# A minibinder for a heptose bisphosphate phosphatase, substitution by substitution

A phenylalanine on a surface helix marked the centre of this site on D,D-heptose 1,7-bisphosphate phosphatase from Verrucomicrobiota. A 71-residue minibinder laid two helices across its ring. Every structure and outcome below was computed, and none rests on a binding measurement.

Target sequence: MNAFRKALFLDRDGTLIRDAHYLKDPEKVEIIKKIGKSLLKVKSIGYLLFLHTNQSGIARGYYDLSDVHACNERMMRDFGWPINFFTEICIAPESPDEIEVYRKPSPKFEFEMISKYGLNESKCWVVGDKWSDSETGLKAGMRGALVRTGKPIDRELEALAKKRKVPIYKDLREFLESEIIVND

Starting binder: MSLAKKIRLKILMAQLEIAMAVNRYRRRELDEVAERSGGETPELRRAQERAARAHQRVLDIFAQIERTLAQ

This is the structural model for those sequences.
Amino acid sequence: MNAFRKALFLDRDGTLIRDAHYLKDPEKVEIIKKIGKSLLKVKSIGYLLFLHTNQSGIARGYYDLSDVHACNERMMRDFGWPINFFTEICIAPESPDEIEVYRKPSPKFEFEMISKYGLNESKCWVVGDKWSDSETGLKAGMRGALVRTGKPIDRELEALAKKRKVPIYKDLREFLESEIIVND
Amino acid sequence: MSLAKKIRLKILMAQLEIAMAVNRYRRRELDEVAERSGGETPELRRAQERAARAHQRVLDIFAQIERTLAQ
């Protein structure tokens, strides 16, 4: 089986949009600026783009799947992206107290996408602001990267990232420019 | 959740961790064989088959977890 394709698996909260506590209202979506053009470039050079977002507010009953879709649509509109910009989107509804089927750091979505799209996982990245994002990538045989635009990255996490060879970037734009665009 | 279901899920989660570790090993093995191969060789084909089985084993365990949760 010849796996040739490259992909990025992107977190939403703290990576593409500003992190908000149980975001439900699409009017409160705040995109992180200066990454929209970079992601269009990444897609144009042949990367498949996936969204993998933990949304425990669904299991907690704070909002439902339609609320998440509305926020995602607002995000896409504010970036100026078409509705099919992402090849696939995983909205993981589990709370941290549940068995993590799709909730990161479970790599189930990533394993499924490797099979479905013929991905070369060693050429794929999972990018987000939490260790659970990097751990998802590492479990799937991919690479992980951390960004500073969401949850704080403390000294302990910096040491772990260094030990596991997970680079840390100021934001998603810096990651894309350093690891994806410059190398192509 | 019944005790039997909790025990089954714990076993499946442990099997999942092992299967993922095996998958990473088989993927590294495949990459190494592919790099040194000058074309389609029996060694490359066998490495591809081992990697495919390891990947499928992970998916099969996820399916078992989902079925167990649905019971």

That phenylalanine, target F111, had P107 and I114 nearby, with the charged K108, E121 and K139 around them. Each variant was made from, and compared with, the best design so far, called the template. All substitutions were in the binder.

## 1. R24I

Binder R24, on helix 1, only grazed target L138, K139 and G141. With R24I engineered in, the binder was predicted to be a looser partner.

Isoleucine brushed the same residues, but binder M20 lost its packing against target F111. The cost may therefore have been indirect.

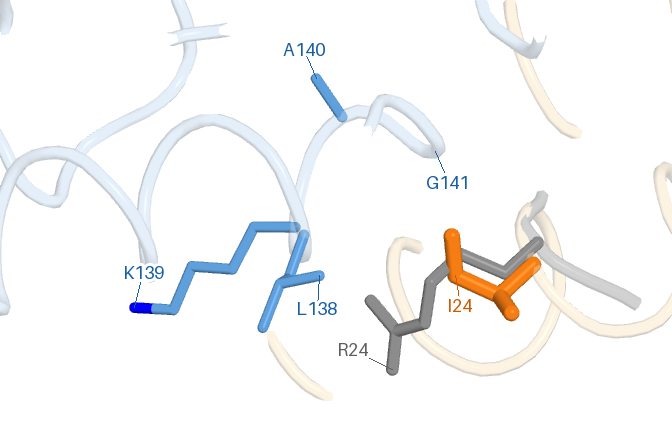
R24I beside target L138, K139 and G141, with the old side chain gray, the new one orange and target residues blue. Dashes in these pictures mark polar contacts in a single prediction; the text counts only contacts that most of the models share.

## 2. V58I

Binder V58, on helix 2, rested against target F111. Predicted affinity after V58I stood below that of the template.

Isoleucine still reached F111, but binder N23 no longer did. Even one added carbon may have disturbed the fit around the ring.

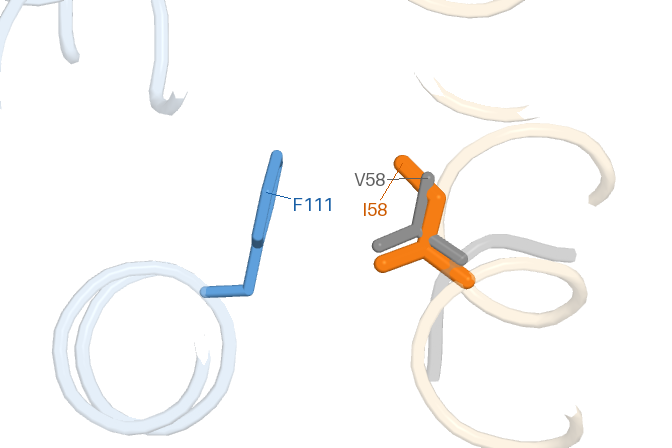
V58I next to target F111.

## 3. L59V

Binder L59, on helix 2, lay against target F111 and E112. In the L59V variant, the modelled interaction was greatly weakened.

The binder could not be placed reliably, so its contacts were unknown. Valine is shorter than leucine and less suited to helices, and plausibly left part of F111 uncovered.

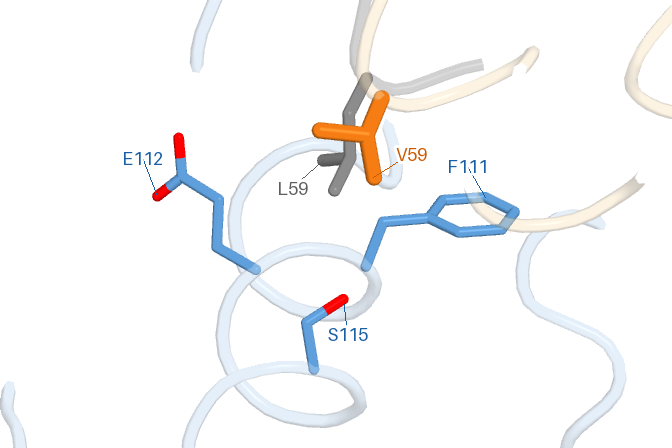
L59V with target F111, E112 and S115.

## 4. R24S

R24S put a small polar residue where arginine had skimmed target L138, K139 and G141. Computed binding strength seemed lower than for the template.

Serine made no lasting contact, and target K139 lost both its salt bridge to binder E17 and its packing with binder M20. Both substitutions at position 24 cost neighbouring contacts, suggesting that arginine helped position this stretch of helix 1.

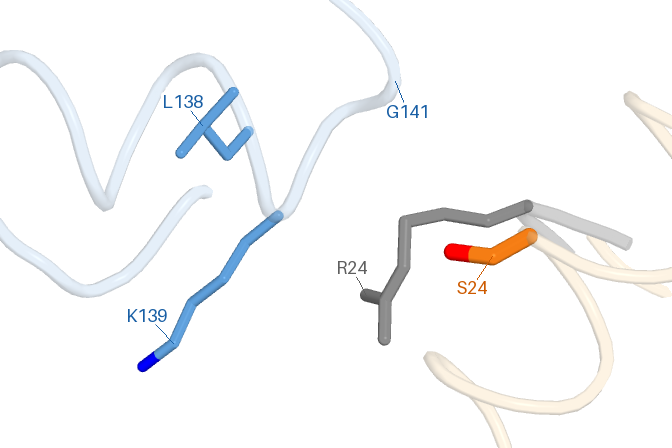
R24S near target L138, K139 and G141.

## 5. E66D

Binder E66, on helix 2, leaned on target V101 and K108 and formed a salt bridge with that lysine. With E66D, the binder was predicted to hold the target about as firmly.

Aspartate kept the bridge but gave up the packing, so charge probably mattered more than length. The template retained E66.

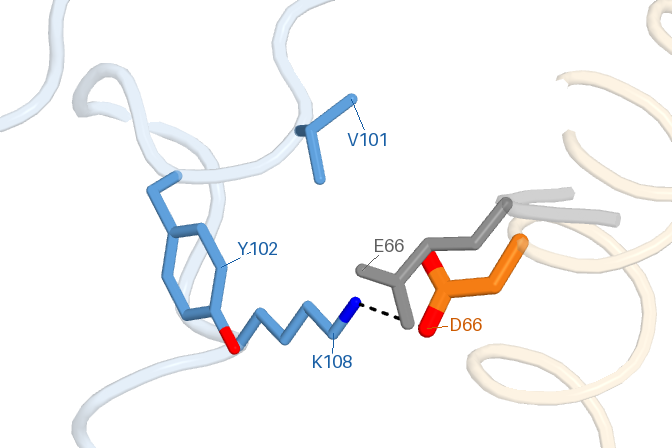
E66D with target V101, Y102 and K108.

## 6. V58L

V58L replaced the valine touching target F111 with a longer, differently branched side chain. This binder was expected to be a far looser partner.

No dependable binding arrangement emerged. Taken with V58I, the result suggested a snug space that suited valine and poorly accommodated anything larger.

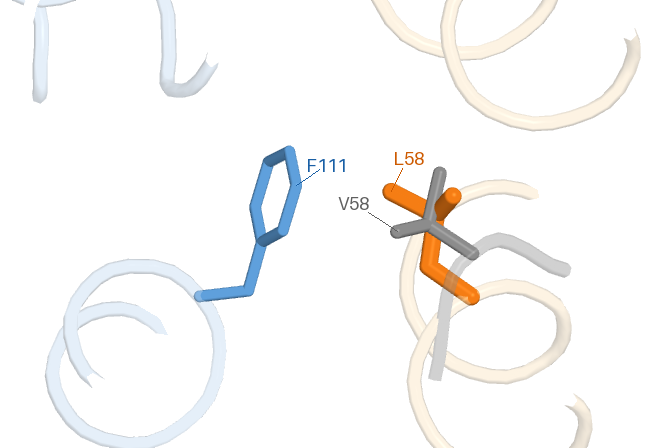
V58L beside target F111.

## 7. R27E

Binder R27, on helix 1, lay along target E121 and formed a salt bridge with it. Predicted affinity after R27E stood far below that of the template.

The binder's placement became uncertain. Reversing the charge presumably turned attraction to E121 into repulsion between carboxylates.

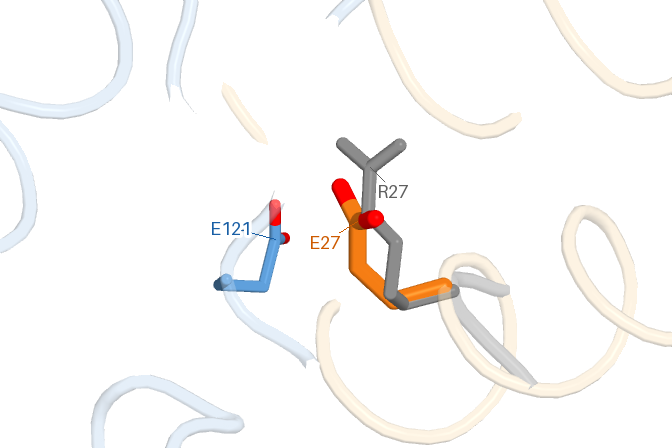
R27E, laid onto the template's pose, near target E121.

## 8. F62D

Binder F62, on helix 2, covered target P107 and K108. In the F62D variant, the computed interaction was severely weakened.

The modelled complex was too uncertain to interpret. Although aspartate can pair with lysine, this position probably needed a broad nonpolar surface against the proline ring and the lysine's hydrocarbon stem.

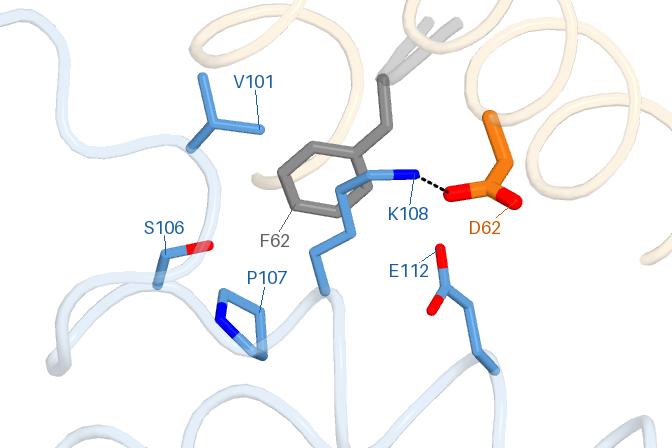
F62D among target V101, S106, P107, K108 and E112.

## 9. M20Q

Binder M20, on helix 1, nestled among target P107, F111 and K139. Predicted binding strength for M20Q seemed lower than for the template.

Glutamine made only glancing contact with P107, and the bridge from binder E17 to target K139 disappeared, although binder L9 gained contact with target I99. A polar amide was probably a poor match for this largely nonpolar patch.

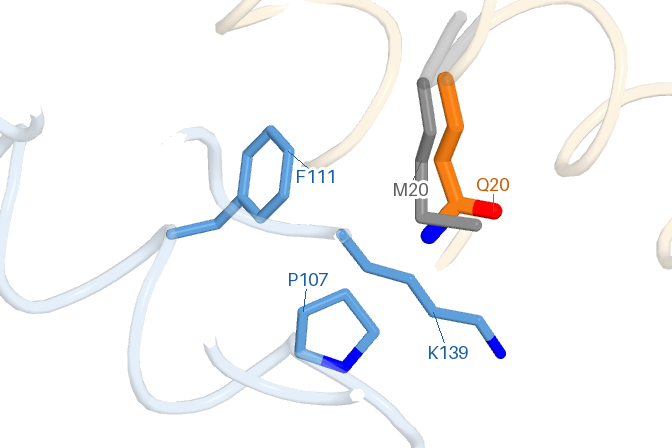
M20Q with target P107, F111 and K139.

## 10. H55K

Binder H55, on helix 2, hydrogen-bonded to the backbone of target F111 and sat against F111 and I114. With H55K, the binder was predicted to hold the target much less firmly.

No trustworthy docking was found. A flexible lysine likely could not reproduce the way histidine's compact ring combined packing with a directed hydrogen bond.

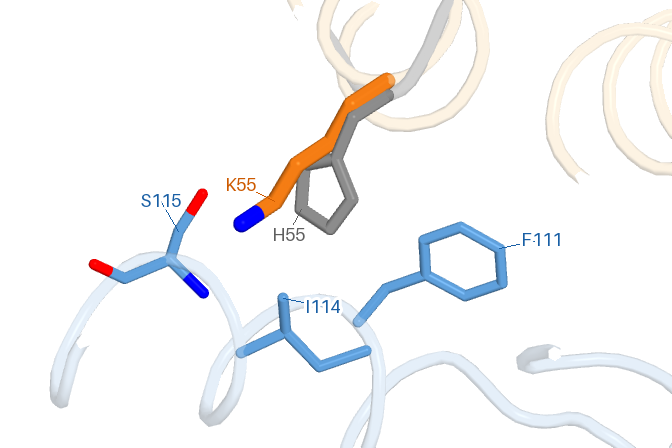
H55K, laid onto the template's pose, beside target F111, I114 and S115.

## 11. M20Y

M20Y placed an aromatic ring where methionine had touched target P107, F111 and K139. The resulting binder was predicted to be a tighter partner and became the template.

Tyrosine kept those contacts, while binder F62 lost its packing on target P107. The contacts alone did not explain the gain. Perhaps the broad ring covered the nonpolar patch better than methionine, and glutamine covered it worse.

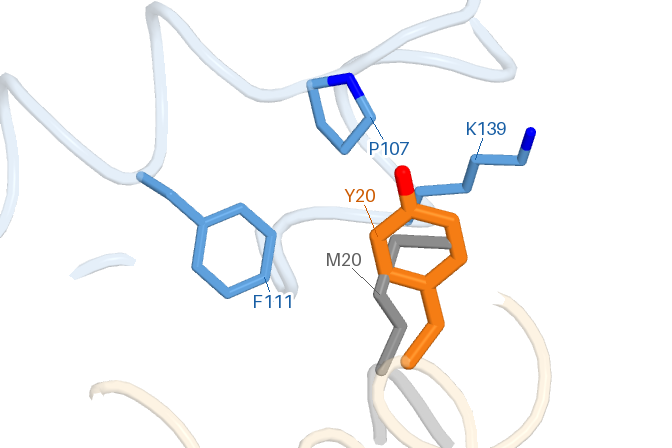
M20Y among target P107, F111 and K139.

## 12. Q48R

Binder Q48, on helix 2, had no persistent contact with the target. Computed affinity after Q48R stood roughly level with that of the template, which now carried Y20.

Arginine found no stable partner either, suggesting that this position lay outside the working interface. The substitution was not kept.

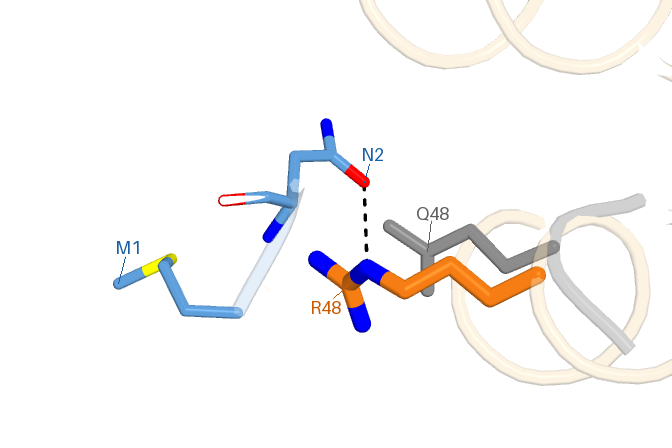
Q48R with target M1 and N2.

## 13. A51K

Binder A51, about a turn further along helix 2, also lacked a steady partner on the target. In the A51K variant, the predicted interaction was strengthened, and K51 joined Y20 in the template.

Lysine formed a salt bridge with target E121, already paired with binder R27. On helix 1, R24 now settled against target G141, R27 reached target N120, and D31 hydrogen-bonded to target S122. The long, positive side chain apparently spanned a gap that alanine could not, and may have drawn this end of the binder closer.

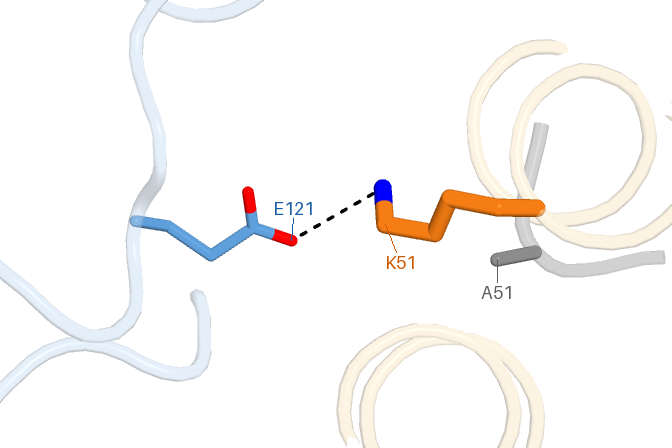
A51K near target E121.

## 14. R27Y

Binder R27 now touched target N120, E121 and S122, retaining its salt bridge to E121. Modelled binding strength for R27Y seemed lower than for the template, so arginine stayed.

Tyrosine hydrogen-bonded to N120 and S122 and lay against E121 and S122, but the salt bridge was gone. Binder D31 also lost its hydrogen bond to target S122, and binder H55 its packing on target S115. Together with R27E, this pointed to a preference for positive charge here.

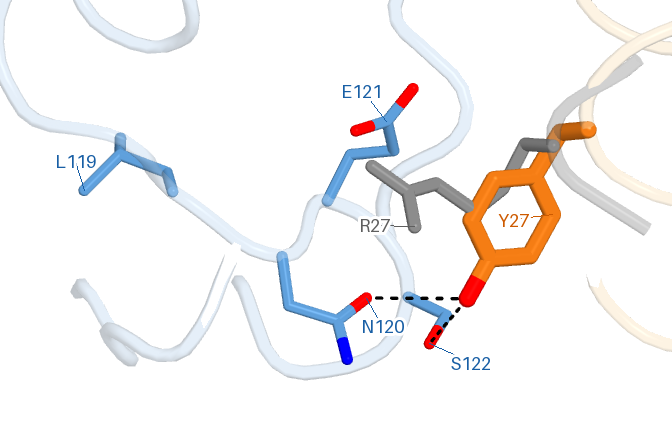
R27Y alongside target L119, N120, E121 and S122.

## 15. H55Y

In this template, binder H55 touched target F111, I114 and S115, with hydrogen bonds to S115 and the F111 backbone. With H55Y, the binder was predicted to hold the target far less firmly, and histidine was retained.

Tyrosine kept the backbone bond and the packing on F111 and S115, but lost I114 and the hydrogen bond to S115. Binder N23 and L59 both came away from F111, while binder L9 picked up target I99. The larger ring probably pushed its neighbours out of place. As with lysine, a side chain able to donate a hydrogen bond seemed insufficient without histidine's shape.

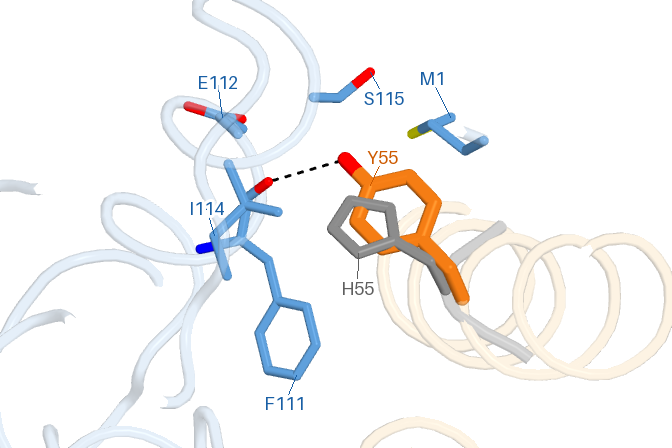
H55Y with target F111, E112, I114 and S115.

## The resulting design

The best design carried M20Y and A51K. It was predicted to bind far better than the starting binder, and its interface was modelled with confidence.

Final binder: MSLAKKIRLKILMAQLEIAYAVNRYRRRELDEVAERSGGETPELRRAQERKARAHQRVLDIFAQIERTLAQ

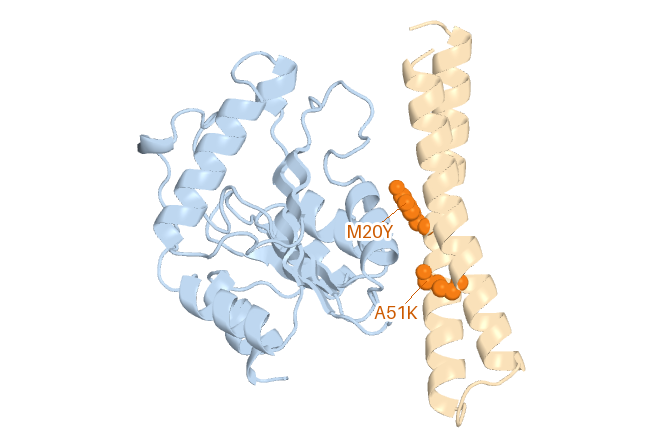
The whole final complex, with the target pale blue, the binder pale orange and the M20Y and A51K side chains as orange spheres.

## What this target wanted from a binder

The predictions favored a close fit around target F111, supplied by binder Y20, N23, H55, V58 and L59. Position 20 did best with an aromatic ring, 55 with compact, hydrogen-bonding histidine, 58 with small valine and 59 with leucine's reach. Binder F62 added nonpolar cover over target K108.

Around that core, they favored complementary charges: binder R27 and K51 facing target E121, E17 facing target K139, and either acidic residue at 66 facing target K108. Arginine was also preferred at 24, apparently for supporting its neighbours.

The changes to avoid, by these predictions, were extra bulk at 55 or 58, a shorter side chain at 59, a polar amide at 20, an acid at 62, and the loss of arginine at 24 or 27.